A minibinder against a Bacteroidota DUF4397 protein

The surface that the binder covers is a stretch of β-strands bordered by loops, on a DUF4397 domain-containing protein from Bacteroidota. It mixes charged and polar groups with aromatic and aliphatic side chains. All structures and outcomes here are model predictions, and experiments might show different effects on binding.

Target sequence: MMKNFLLGIVACTLLLGSCKKDSGSTKSNPKGLSDNSFKIIKPDGSEQTVTISNVSMVTNNEFSYIARFSVGAASTYDRVAVGFSSMPADGEYPVMQPPNGHTSELPAGKAQQNTTFDGVNYFTTTASSGVVTISTVNGKKKVTFENLELSKIGTVVAGGTDLPVGSKITGVIVQP

Starting binder, 64 residues: MTEEEFVRILVEKAGLSEDDAKYLFRSTGDWGYDSEELAEILADLDSPRFKLFMQFYEYFIKKR

Predicted structure:
């Protein structure tokens, strides 16, 4: 096609962000998520994106990634937790409710996910289970999950607001 | 916070059995509470953070 000077310049300027609407793409990005963020997708299709402020790893006979954030005025220690019975290798981990509420009793190859969001606790049930994916990027584990259903545990505290039934969570958590 | 401290506080101040308090302590890793966070949670048993924390006890342990 074009070996001319204009084609060479266009290819170089793509690295500089010129192309048609490069600086403000009008095409949707299907996921739309940066590393260390998640979104809540409500049954009416509306979305709320949240930036994770801190990620830690906690061991106590199990292995969990803990993503902390804040969305309300209440100090409720909001977090997304993804847990495994031991340090996970890369792969896909169907989500299930941990036996007896103990992540250490999960079968190998399974994950649990729970969320504290705006004064309400949620977990993901096995009946509608999604998958948590573990990958390694630049030597760090990356935890990805899409459309995990949030099932409320207990009641709303401290002026929080529960999410509509059927709300789902999609997220990207990077190992610290 | 040690398991012993955790169990003592919940038994003495929240009325849990020793067995239930030990069972709950084992679950704290599931929710990613570090030692300082647990100390803050247990420092004020009327706080929203304590009430949220205890919902797992109500949901999983008390009903068993």

The binder's second helix lies along the target's H102 loop, its third faces R68, Y77 and R79, and its fourth crosses N121, F123 and the loop from I153 to A158. Each design is made from, and compared with, the best so far, called the incumbent. Changed residues always belong to the binder, and the partners they touch to the target.

The first design makes the change I41E, in the third helix, where isoleucine packs against the target's Y77. Predicted binding is much weaker, and the model cannot place the binder with confidence. A carboxylate is probably a poor substitute for a hydrocarbon sheltered beside an aromatic ring. The starting design remains the incumbent.

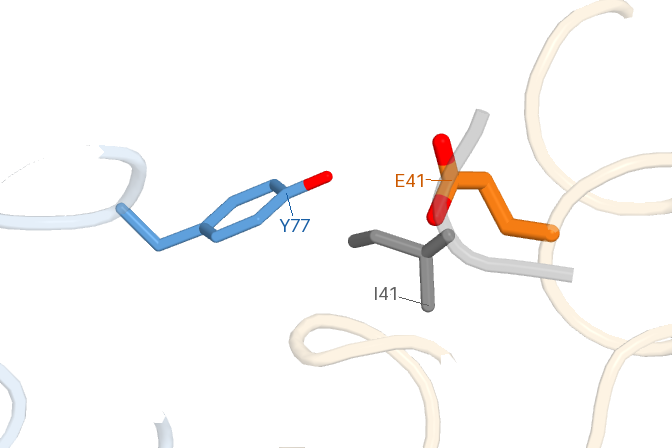
I41E beside the target's Y77, with the old side chain gray, the new one orange and target residues blue. These views use one predicted model apiece and draw its polar contacts as dashes; the text follows the consensus of the predictions, so the two can differ.

Y23R replaces a second-helix tyrosine that rests on N100 and H102 and hydrogen-bonds to H102 through its backbone. This design scores above the start and becomes the incumbent. The arginine only grazes S104, but the binder shifts: its G29 gains a backbone hydrogen bond to the target's S64, while its S27 loses a bond to H102. The benefit may come from this reseating more than from the arginine's own contact.

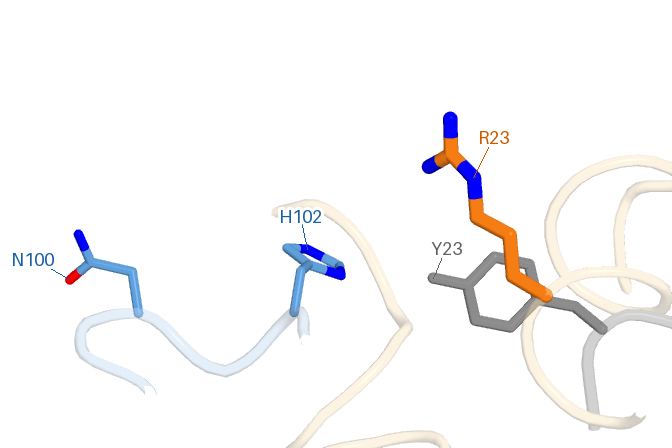
Y23R with the target's N100 and H102.

R23L and W31L come next, replacing that arginine near S104 and a tryptophan whose backbone bonds to R79. The modelled interface improves, and both changes are carried forward. L23 is as peripheral as the arginine was. L31 keeps the R79 bond, adds a backbone bond to N114 and packs on F123. A smaller hydrophobic side chain may settle more closely against the strands, although neither change is tested alone.

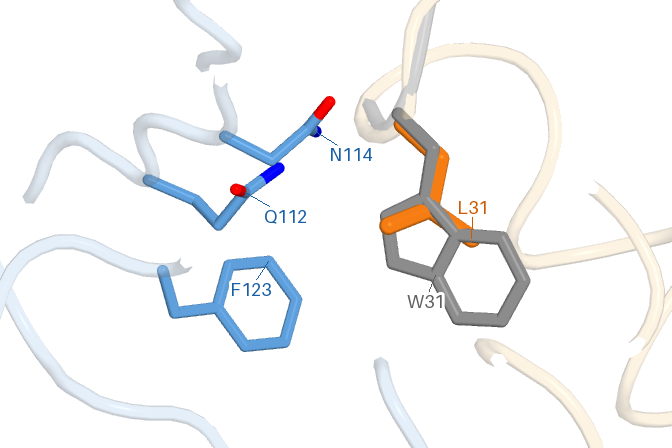
W31L with the target's Q112, N114 and F123.

L31Q alters the leucine on F123, while P48Y replaces a fourth-helix proline lying against Y77, V157 and A158. The pair is far inferior by the score and is dropped. In a shifted pose, Q31 hydrogen-bonds to N114 but leaves F123, and Y48 touches only A158. Lost nonpolar packing at either site could be responsible.

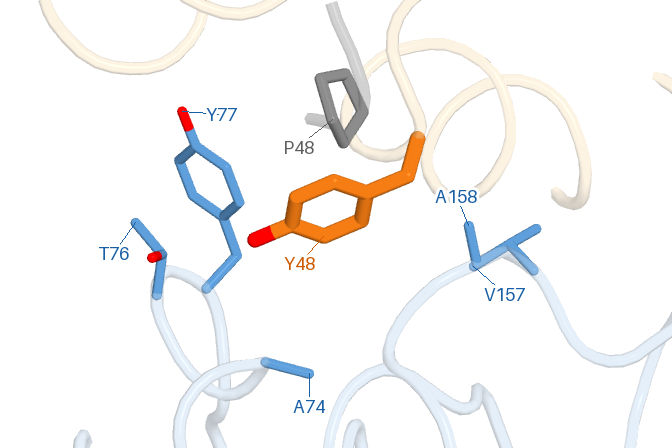
P48Y with the target's Y77, V157 and A158.

The next design combines T28S and Q55E. The threonine hydrogen-bonds to N61, and the glutamine bonds to N121 and the backbone of T155 while packing on G154. Predicted binding is stronger, making this the incumbent. S28 has no lasting partner, whereas E55 keeps the glutamine's contacts and also reaches the backbone of V156, plausibly because a carboxylate accepts backbone hydrogen bonds well. The pose shifts too, and the binder's R26 forms a salt bridge with the target's E62, so the gain has several possible sources.

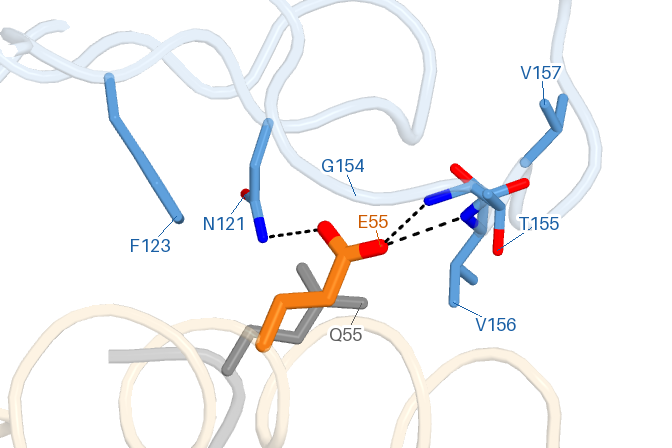
Q55E with the target's N121, G154, T155 and V156.

L23R, F50Y, E55Q and Y59H are then made together. L23 now lies on H102, F50 makes no consistent target contact, E55 holds N121 and the T155 loop, and Y59 packs on I153. The result is expected to be a stronger binder, and it takes over as incumbent. R23 brushes N100, H102 and E105, Y50 stays off the target, and Q55 gives up V156. H59 touches F123 as well as I153, and the binder's K51 and L52 settle on the target's V157. This packing may help, but no single change can be credited. Evidently position 55 can do without a charge.

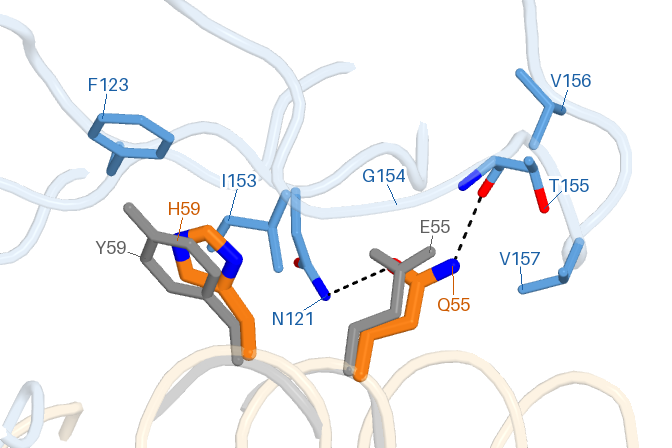
E55Q and Y59H with the target's N121, F123, I153 and T155.

Another design carries R23K, Y33W, E37Q and Q55L. R23 skims the H102 loop, Y33 packs on Y77 and R79, E37 forms salt bridges with R68 and R79, and Q55 bonds to N121 and T155. It scores far below the incumbent, with no reliable placement on the target. Neutralizing E37 and removing the polar tip of Q55 are both plausible causes, though their effects cannot be separated from the other changes.

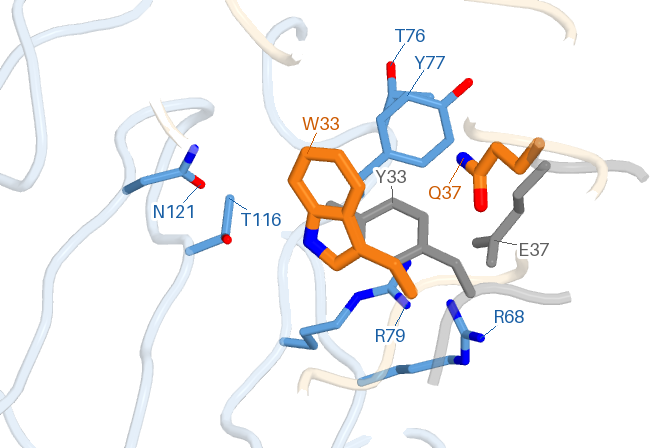
E37Q and Y33W, overlaid on the incumbent's pose, with the target's R68, Y77 and R79.

R49S shortens a fourth-helix arginine that packs on Y77. Predicted binding is essentially unchanged, and the incumbent stays. Serine still touches Y77, which suggests that this contact needs neither the length nor the charge of arginine.

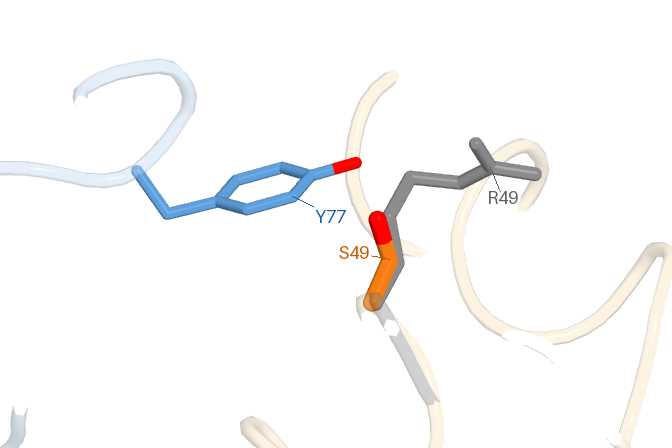
R49S beside the target's Y77.

L31I swaps in an isomer of the leucine, which in the incumbent packs on N114 and bonds to R79 through its backbone. The modelled interface deteriorates sharply, leaving the pose uncertain, and leucine is retained. Isoleucine branches right beside the backbone, where it may crowd the target or disturb the end of the helix. Shape seems to matter here as well as hydrophobicity.

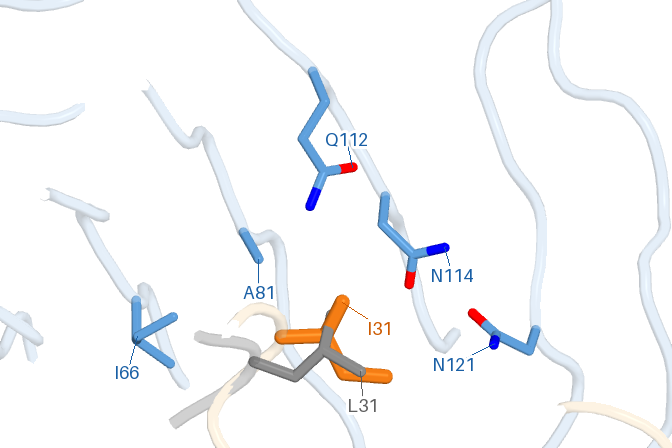
L31I with the target's I66, A81, Q112 and N114.

P48V replaces the proline that now rests on A158. This design is expected to be a much weaker binder and is set aside. No dependable pose emerges to explain why. Since valine is similarly small and nonpolar, proline's likely contribution is to fix the backbone near the start of the fourth helix.

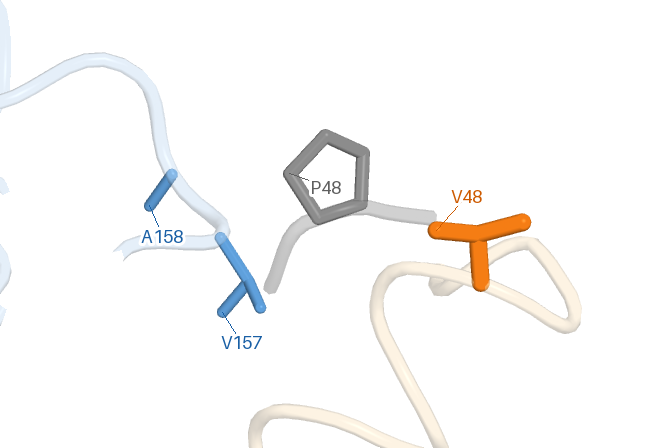
P48V, overlaid on the incumbent's pose, with the target's V157 and A158.

R49P returns to the arginine against Y77. By the score it is inferior, so arginine stays. Proline still touches Y77, but the helix's contacts rearrange: the binder's K51 leaves V157, its F56 trades I153 for F123, and its P48 and L52 gain V157 and V120, respectively. Given that serine is tolerated, the cost probably comes from proline's constraint on the backbone.

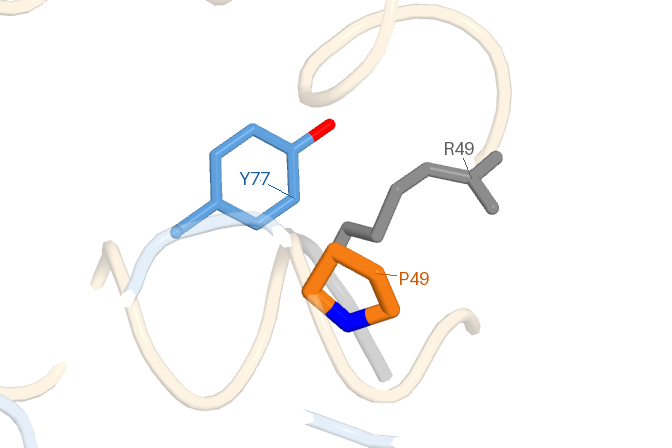
R49P beside the target's Y77.

R23Q, G32E, L52I and Q55G form the next design. Besides R23 by the H102 loop and Q55 on N121 and T155, they alter a loop glycine whose backbone bonds to R68 and R79, and a leucine packed on G119, N121 and V157. Predicted binding is far weaker, no clear pose is found, and the changes are discarded. A side chain at 32 may obstruct the close backbone approach, and glycine at 55 forfeits side-chain hydrogen bonds, but the cause is unresolved.

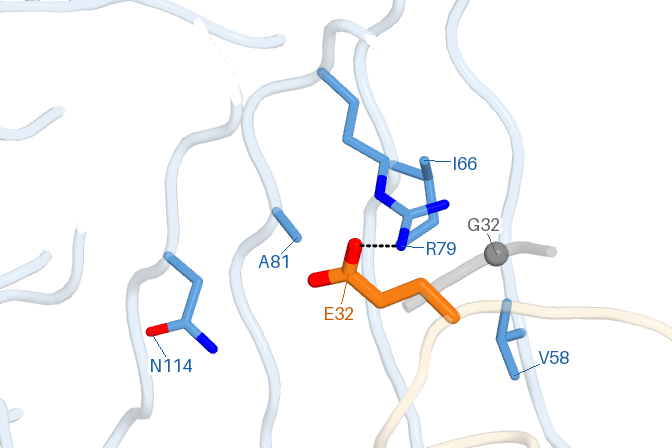
G32E with the target's V58, I66, R79 and A81.

P48Y is paired with F60H, changing the proline on A158 and a phenylalanine that lies across Q97, G101 and I153. The design falls far below the incumbent in score and has no trustworthy pose. Histidine offers less nonpolar surface, but losing the proline could suffice, as P48V suggests.

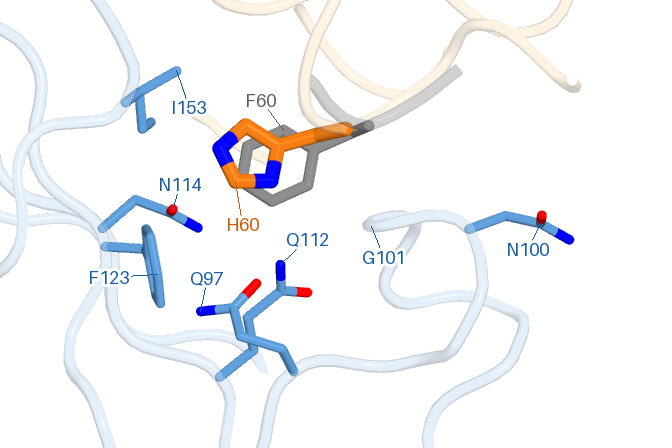
F60H, overlaid on the incumbent's pose, with the target's Q97, G101 and I153.

D34H and F56Y alter a loop aspartate that lightly touches R68 and a phenylalanine packed on N121 and I153. The modelled interface deteriorates greatly, with the binder's position left in doubt, and neither is kept. The added hydroxyl may not fit at 56, or the lost negative charge may matter near the target's arginines.

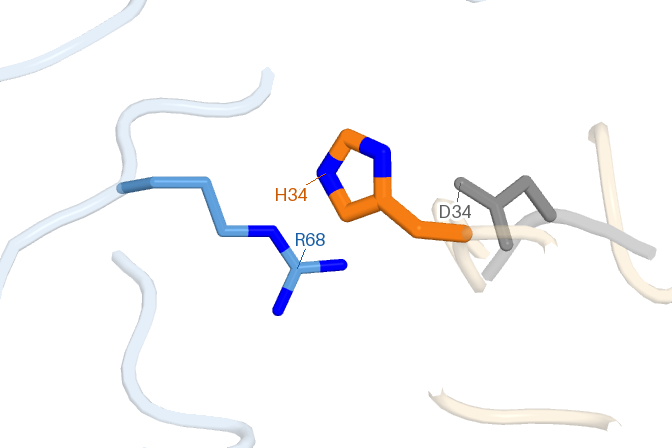
D34H near the target's R68.

R26Y, E40Q, L52R and Q55Y reach across the interface. R26 forms the salt bridge with E62, E40 hydrogen-bonds to Y77, and L52 and Q55 both engage N121. A much weaker binder is expected, and the incumbent holds. The model finds no convincing pose; the lost salt bridge or crowding by larger residues around N121 could each account for that.

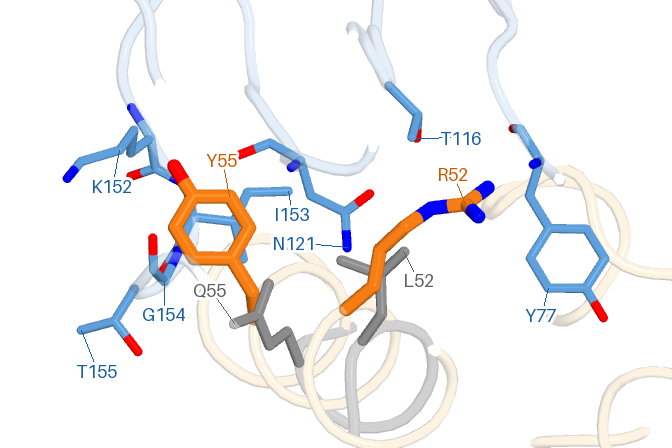
L52R and Q55Y, overlaid on the incumbent's pose, with the target's N121, I153 and T155.

P48V and F60N replace the proline on A158 and the phenylalanine over Q97, G101 and I153. This pair is greatly inferior by the score, lacks a settled pose and is not adopted. Asparagine removes an aromatic surface, but P48V is already damaging alone, so the result says little about position 60.

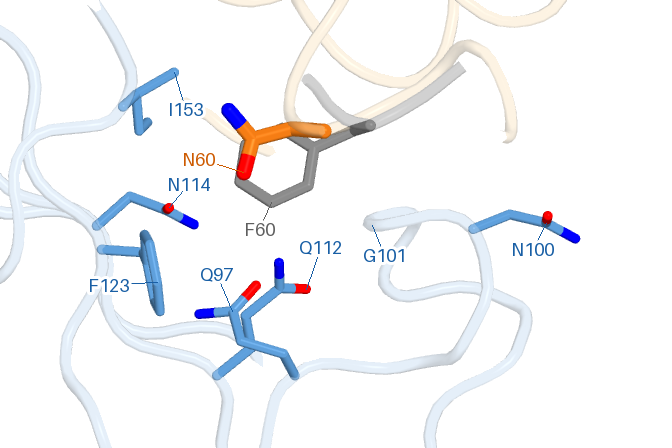
F60N, overlaid on the incumbent's pose, with the target's Q97, G101 and I153.

The best design overall is the one that introduced L23R, F50Y, E55Q and Y59H. It scores far above the start, has a confidently predicted interface, and differs from the start by Y23R, T28S, W31L, F50Y and Y59H.

Final binder: MTEEEFVRILVEKAGLSEDDAKRLFRSSGDLGYDSEELAEILADLDSPRYKLFMQFYEHFIKKR

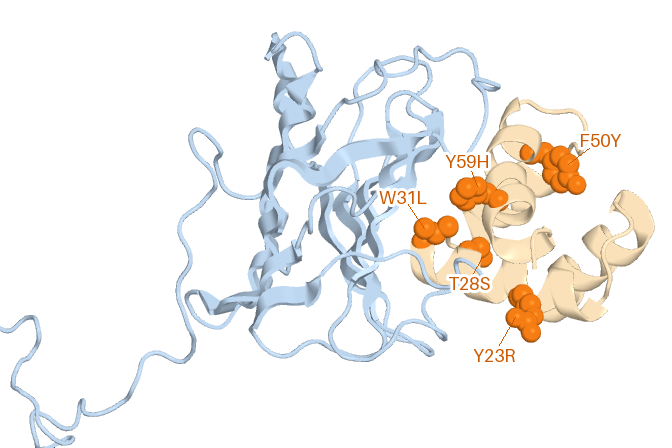
The final complex, with the target pale blue, the binder pale orange and side chains that differ from the start as orange spheres.

Against this target, the predictions favor a binder that meets R68 and R79 with an acidic residue at 37 and the backbone of 31 and 32, covers Y77 with Y33 and a nonpolar residue at 41, and offers R26 to E62. Along the binder's fourth helix, they favor L52, F56, H59 and F60 over the target's N121, F123, I153 and V157, with glutamine or glutamate at 55 bonding to N121 and the T155 backbone. Many of these preferences rest on contacts and combined changes. The clearest, from single changes, are to keep leucine over isoleucine at 31, keep proline at 48, and avoid glutamate at 41 and proline at 49. Position 23 need not be aromatic, and position 49 accepts serine with no clear predicted cost.